Interviewer: The target is an ABM domain-containing protein from Lacticaseibacillus: MTNRIQTVFGTQAVLRTLLHNQDQQFLLAPSNHGADYALLDLSGTGKYAMPVSYRPIILTGQVALNEYIHFMHFGLTSDDVAVFEANMAKLIDQRDQYPGVGMMCLMREEGPEVNYMLMTSWLRGSNYFALKTTPAFKPLQAFTNRAASANGYFETGYKVVDPATLN

The starting nanobody, numbered sequentially along its chain, is: QVQLVESGGGLVQPGGSLRLSCAASGFTVRDNDMYWVRQAPGKGPEWLSHMRRYSGGTKYTDSVKGRFTISRDNAKNTLYLQMNSLKPDDTAVYYCVALLKRPFKRFYWGQGTQVTVSS

The predicted pose of the binder on its target:
Amino acid sequence: MTNRIQTVFGTQAVLRTLLHNQDQQFLLAPSNHGADYALLDLSGTGKYAMPVSYRPIILTGQVALNEYIHFMHFGLTSDDVAVFEANMAKLIDQRDQYPGVGMMCLMREEGPEVNYMLMTSWLRGSNYFALKTTPAFKPLQAFTNRAASANGYFETGYKVVDPATLN
Amino acid sequence: QVQLVESGGGLVQPGGSLRLSCAASGFTVRDNDMYWVRQAPGKGPEWLSHMRRYSGGTKYTDSVKGRFTISRDNAKNTLYLQMNSLKPDDTAVYYCVALLKRPFKRFYWGQGTQVTVSS
Repeated sequence: MTNRIQTVFGTQAVLRTLLHNQDQQFLLAPSNHGADYALLDLSGTGKYAMPVSYRPIILTGQVALNEYIHFMHFGLTSDDVAVFEANMAKLIDQRDQYPGVGMMCLMREEGPEVNYMLMTSWLRGSNYFALKTTPAFKPLQAFTNRAASANGYFETGYKVVDPATLN
Repeated sequence: QVQLVESGGGLVQPGGSLRLSCAASGFTVRDNDMYWVRQAPGKGPEWLSHMRRYSGGTKYTDSVKGRFTISRDNAKNTLYLQMNSLKPDDTAVYYCVALLKRPFKRFYWGQGTQVTVSS
């Protein structure tokens, strides 16, 4: 079981130089024009000078090349933790019911802030958007409705790049 | 759109000096922690220096302390690394890195500039 997940952001060109383990490193192309590329490292052993690191809480499924990945960032308070984690566990327990699902991973950012990331992967982006309409997602809507606050909620979408298609 | 563009690299003899620049856009350099990182051939990235947001407080890794100086020009939104007493072991690609906290916490890397120290 991976004990640490790491992310690095930047241009495609710079992130390509950091790839050395194709089985556990994923280059993520942003869905929005002008947004940053991401490097996702599931190995727990990446030697990055300046990563953002996460501790996985719940990890199920797998990421594959050419899949859609969605990051949901939640800035919470200590009072939110028990309810938030319980609702996330219920969402993730139903993973096998979600059409097109790959990985679902709830993770806690290392450091003093109460920051979570839910990473999900899907055959297509439309599968992700369907998740948000499910009854299992409804208890989490209060946390996503905090998007207007500076420490609230933000989400980004990506496609996993096939290294064989890089020039 | 966030962008970091490093420049000022090149070929220099041992004992020489270079000044690297990092032009930033899409965020304010003064408002964010800024870093210099290098990656030598066949090695992993190495943290070199940090400038703290607002105060401008600085820190350096031991191998460059006393030889390298991080600075910024807030009017030009630009970070600098003055490198003196260069050694062949300083040969690397040098990256400017920003800690961006909005809309979520991430370290953003520039494209890098090559520094080669050779006779």

Designer: All structures and binding effects here are computed, so however plausible they seem, they remain unmeasured predictions.

Interviewer: What happens when the binder takes Tyr35Glu and Arg106Thr?

Designer: It badly underperforms the starting design in silico. Tyr35 in CDR1 originally rests on the target's Met50, while Arg106 in CDR3 lies against Phe9 and forms a salt bridge with Asp36. The variant has no reliable pose. A charge beside methionine or the loss of the bridge could each be responsible.

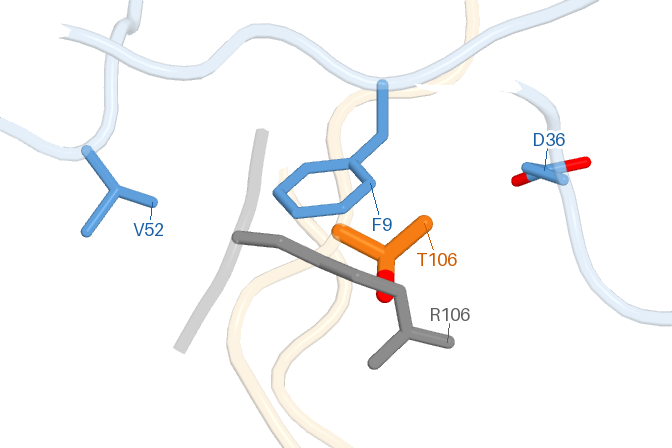
Arg106Thr near the target's Phe9, Asp36 and Val52, with the old side chain gray, the new one orange and target residues blue. In every panel, a dashed line is a polar contact in that particular model; the text counts only contacts that most of the models share.

Interviewer: And Arg52Glu, in CDR2?

Designer: That outperforms the start by a wide margin in silico and becomes the current lead. Neither side chain touches the target steadily, and framework Val37 loses its contact with the target's Ala49. The charge reversal might act indirectly, but the contacts don't explain the gain.

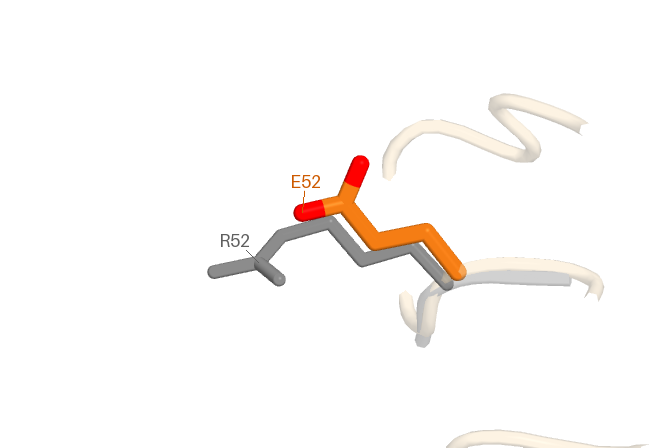
Arg52Glu, with no target residue close enough to draw.

Interviewer: How about Glu52Tyr with Gly57Asp?

Designer: In silico, the pair severely underperforms the current lead. Neither CDR2 position has a lasting target contact before or after. Elsewhere, the binder's Phe104 gains the target's Thr156 and its Pro45 loses Tyr48, which leaves the size of the drop unexplained.

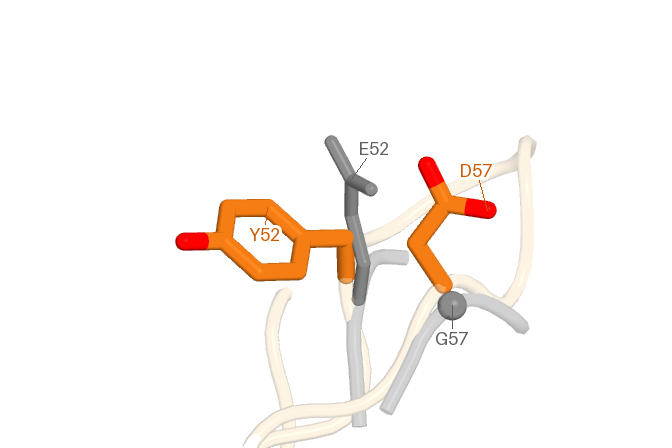
Glu52Tyr and Gly57Asp, with no target residue within drawing range.

Interviewer: What do Phe104Ser and Lys105Leu do in CDR3?

Designer: They underperform heavily in silico. In the current lead, Phe104 nestles against the target's Phe9, His73 and Phe154, and Lys105 against Val52 and Glu109. With both replaced, the binder can't be placed with confidence. Serine gives up a ring among aromatic neighbors and leucine a positive charge beside an acid, so either may hurt.

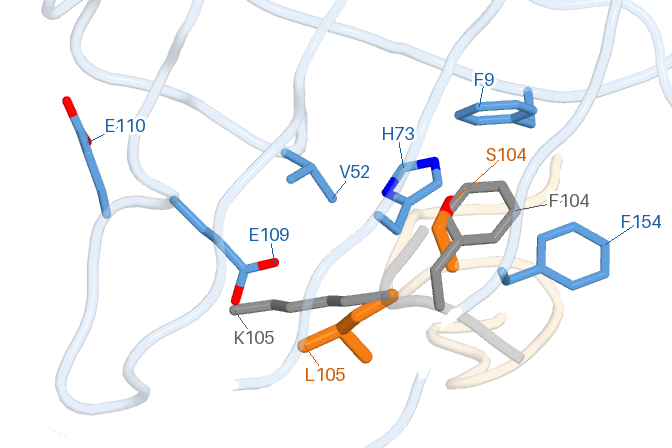
Lys105Leu and Phe104Ser near the target's Phe9, Val52, His73, Glu109 and Phe154, with the variant laid onto the earlier pose.

Interviewer: Suppose the mutations are Pro103Asp and Phe104Ile.

Designer: That design also underperforms sharply in silico, with an uncertain pose. The binder's Pro103 and Phe104 both normally lean on the target's Phe154. Aspartate is probably a poor partner for that ring, and isoleucine lacks phenylalanine's flat face, but their effects can't be separated.

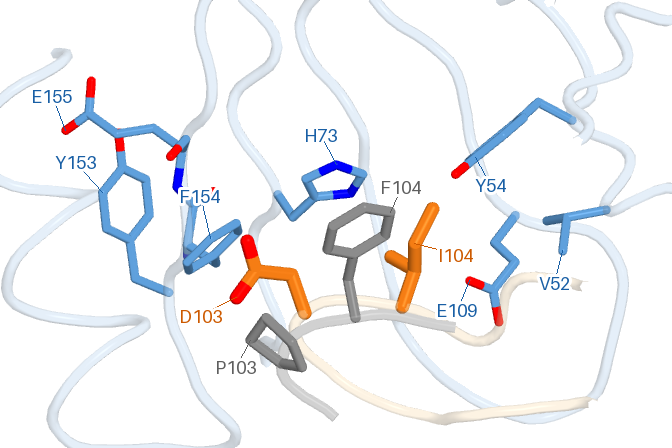
Phe104Ile and Pro103Asp near the target's His73, Tyr153 and Phe154, with the variant laid onto the earlier pose.

Interviewer: What about Phe104Leu alone?

Designer: By itself it underperforms greatly in silico. No dependable pose remains, although leucine is hydrophobic too. I infer that the target's Phe9, His73 and Phe154 need the size and shape of the ring as well as its greasiness.

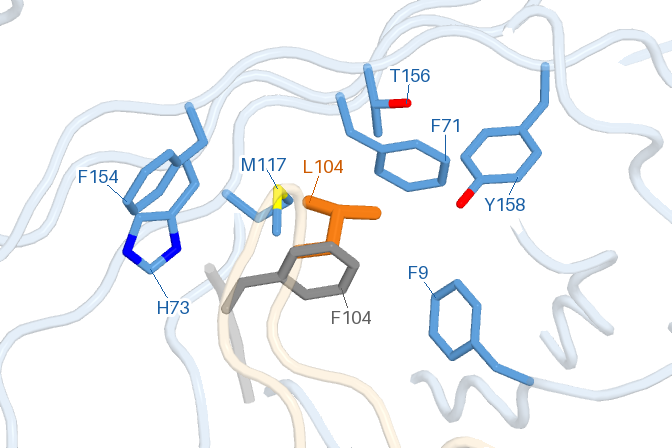
Phe104Leu among the target's Phe9, His73 and Phe154.

Interviewer: How do Tyr35Pro and Val97Ile fare?

Designer: Against the current lead, they underperform by a long way in silico. Ile97 in CDR3 keeps valine's contact with the target's Met50, but Pro35 only grazes it. The pose moves, and the binder's Trp47 loses Met50 too. New contacts, including a salt bridge from its Arg102 to the target's Glu113, apparently don't compensate. Proline may also distort the binder's strand.

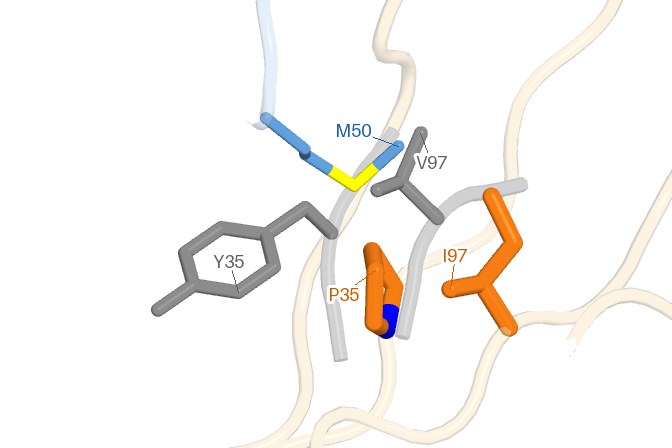
Val97Ile and Tyr35Pro beside the target's Met50.

Interviewer: Where do Leu100Phe and Phe107Leu leave things?

Designer: This CDR3 pair outperforms in silico and becomes the current lead. Position 100 has no steady target contact either way. Phe107 had a backbone hydrogen bond to the target's Phe9 and touched Met50, Pro51 and Val52, whereas Leu107 simply rests on Phe9 and Met50. The binder repositions, bringing its Gln39 and Pro45 onto the target's Val14 and its Trp47 onto Ala49. The smaller leucine may let the framework settle closer, though this round doesn't isolate it.

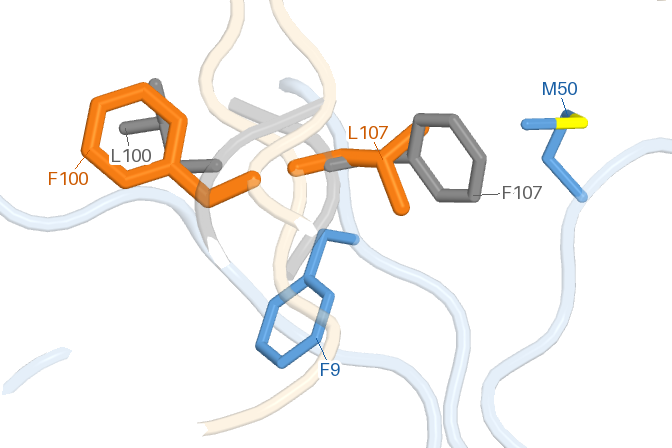
Phe107Leu and Leu100Phe with the target's Phe9 and Met50, the old binder laid onto the new pose.

Interviewer: What comes of Arg102Glu with Tyr108Arg?

Designer: In silico it roughly matches the current lead, so neither mutation is kept. CDR3 position 102 gives up its salt bridge to the target's Glu113. Meanwhile Arg108 forms one with Asp36 and hydrogen-bonds to the Gly34 backbone, where tyrosine only brushed Asp36 and Phe154. The gain and loss may cancel.

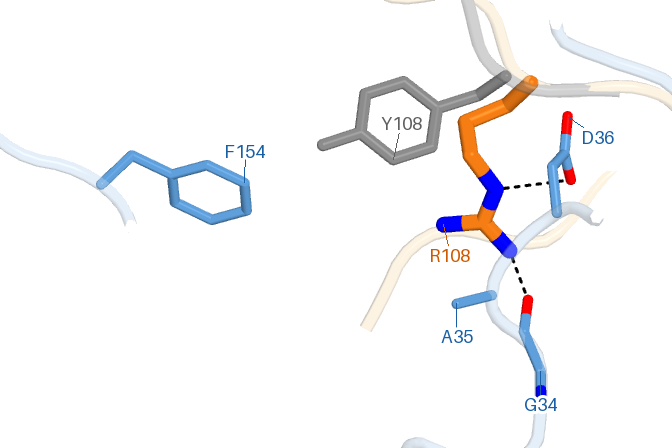
Tyr108Arg near the target's Gly34, Ala35, Asp36 and Phe154.

Interviewer: And Phe104Tyr?

Designer: It underperforms drastically in silico. The binder's Phe104 now sits among the target's His73, Phe74, Gly75, Asn115, Gly152, Tyr153 and Phe154, but the tyrosine variant yields no trustworthy pose. That pocket probably lacks room, or a hydrogen-bond partner, for the added hydroxyl.

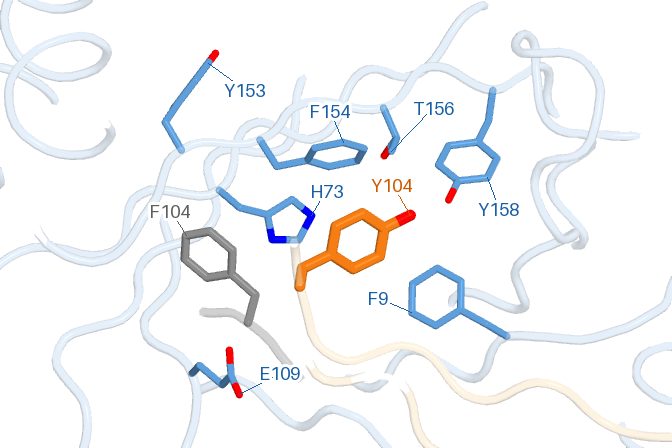
Phe104Tyr near the target's His73, Tyr153 and Phe154.

Interviewer: What is the result of Phe104Thr with Leu107Met?

Designer: The combination strongly underperforms in silico. Of the whole target pocket, Thr104 reaches only Phe154, and Met107 keeps Met50 but loses Phe9. The binder's Leu99 also leaves Met50, and its Lys105 drops a hydrogen bond to the Pro51 backbone. Given Phe104Leu and Phe104Tyr, losing phenylalanine is the likelier cause.

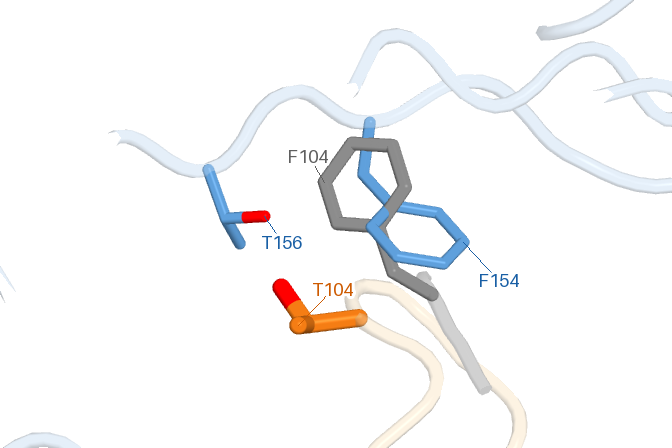
Phe104Thr by the target's Phe154 and Thr156, with the old binder laid onto the new pose.

Interviewer: Take Tyr35Val and Tyr108Pro.

Designer: Together they underperform badly in silico, leaving the binding mode unresolved. Valine may be too short to cover the target's Met50 as Tyr35 does. Tyr108 only skims Asp36 and Phe154, but proline could bend the backbone next to the binder's Trp109, itself an interface residue.

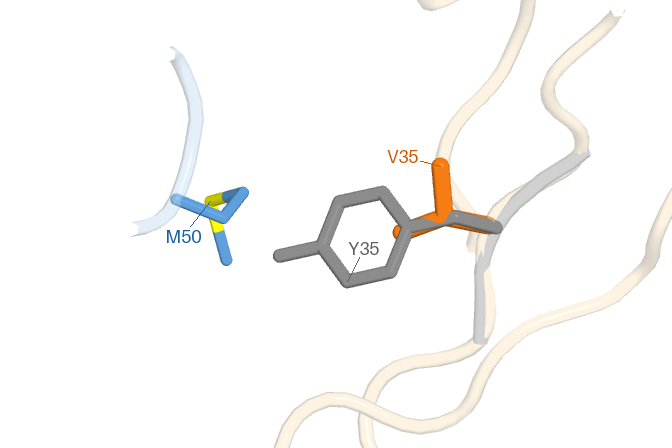
Tyr35Val beside the target's Met50, with the variant laid onto the earlier pose.

Interviewer: How does the binder respond to Pro103His and Lys105Tyr?

Designer: It severely underperforms the current lead in silico. Beforehand, the Pro103 backbone hydrogen-bonds to the target's Asn115, while Lys105 bonds to the Pro51 backbone and touches Val52. Afterwards no convincing pose emerges. A bulky, neutral tyrosine may fit poorly where a flexible lysine lay, but histidine could contribute as well.

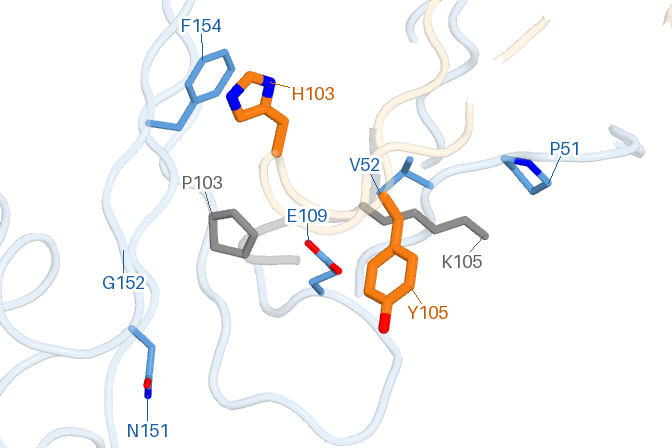
Lys105Tyr and Pro103His near the target's Pro51, Val52, Glu109 and Phe154, with the variant laid onto the earlier pose.

Interviewer: And Pro103His with Arg102Lys?

Designer: This pairing outperforms in silico and takes over as the current lead. Lys102 lacks arginine's bridge to the target's Glu113 and just brushes Phe154. His103 trades the Asn115 bond for contact with Phe154, plausibly ring against ring. The binder's Lys105 leaves Pro51 and Val52 to form a salt bridge with Glu109. Neither mutation earns the credit alone, but histidine's acceptance here casts suspicion on Lys105Tyr in the previous round.

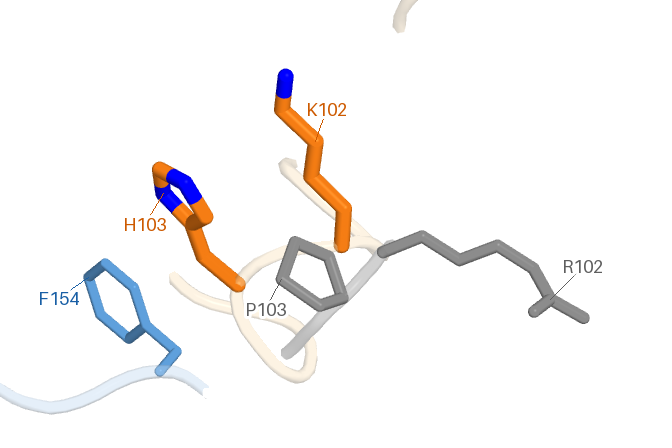
Pro103His and Arg102Lys beside the target's Phe154, with the old binder laid onto the new pose.

Interviewer: What does Leu107Phe do?

Designer: Restoring phenylalanine makes the design underperform heavily in silico. Leu107 now touches just the target's Met50, and the ring adds Phe9 and Val52. Yet the binder's Trp47 loses Ala49 and Met50, and its Trp109 loses Thr11. The extra bulk seems to cost framework packing, which supports a role for leucine in the earlier gain.

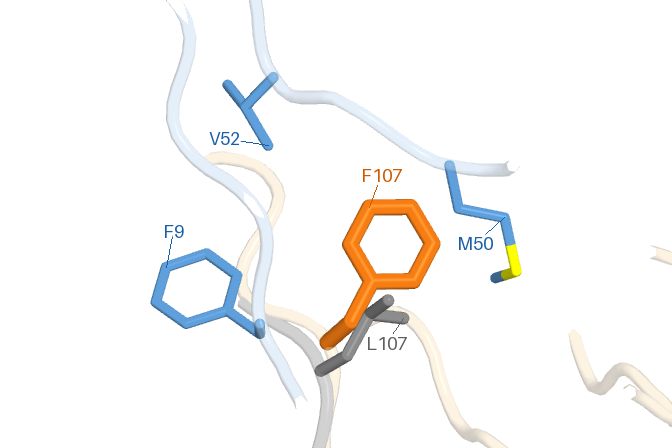
Leu107Phe near the target's Phe9, Met50 and Val52.

Interviewer: What about Arg106Thr on its own?

Designer: In silico it underperforms by a large margin, with no reliable pose. The binder's Arg106 lies along the target's Phe9 and Phe154 and hydrogen-bonds to Tyr158. Threonine is probably too short for either job, so this mutation could also account for the first round's result.

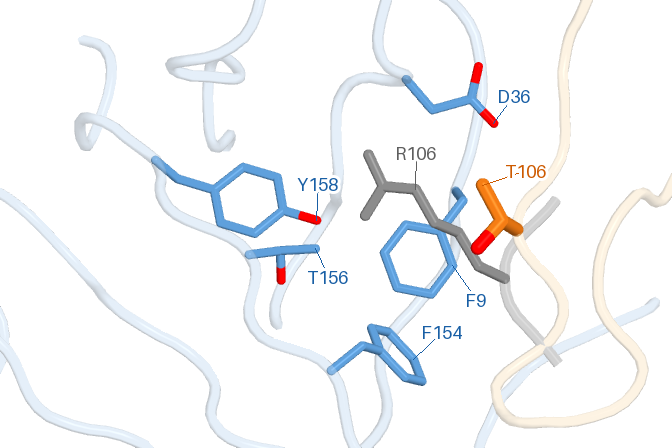
Arg106Thr near the target's Phe9, Asp36, Phe154 and Tyr158.

Interviewer: Which design is best overall?

Designer: The one carrying Arg52Glu, Leu100Phe, Arg102Lys, Pro103His and Phe107Leu. It far outperforms the start in silico and has a confidently predicted interface. Its sequence is: QVQLVESGGGLVQPGGSLRLSCAASGFTVRDNDMYWVRQAPGKGPEWLSHMERYSGGTKYTDSVKGRFTISRDNAKNTLYLQMNSLKPDDTAVYYCVALFKKHFKRLYWGQGTQVTVSS

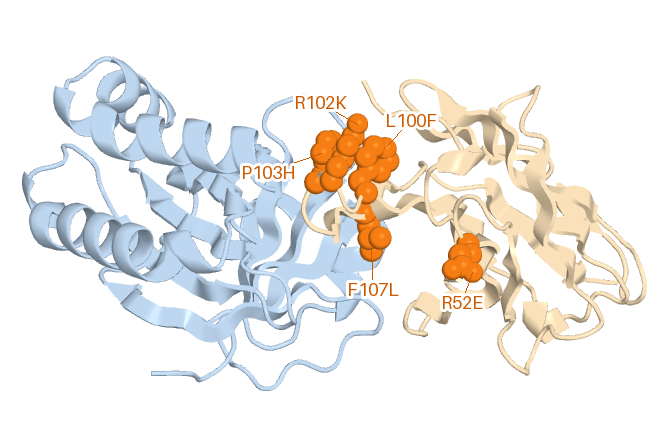
The final complex, with the target pale blue, the binder pale orange and side chains that differ from the start as orange spheres.

Interviewer: So what does this target want from a binder?

Designer: The predictions favor a CDR3 with phenylalanine at 104, filling the target's pocket around His73 and Phe154, and arginine at 106, reaching Phe9, Phe154 and Tyr158. They prefer leucine at 107 against Met50. His103 on Phe154 and Lys105 paired with Glu109 also suit the model, though neither is tested alone.

Outside that loop, the binder's Tyr35 and Trp47 cover the target's Met50, while its Gln39, Pro45, Tyr95 and Trp109 gather around Val14, with Trp109 also bonding to the Phe9 backbone. Glutamate is favored at binder position 52, for reasons the contacts don't reveal.

The predictions argue against smaller side chains or an added hydroxyl at 104, threonine at 106 and phenylalanine at 107. Replacing Tyr35 or Lys105 also looks risky, although that evidence comes only from paired mutations.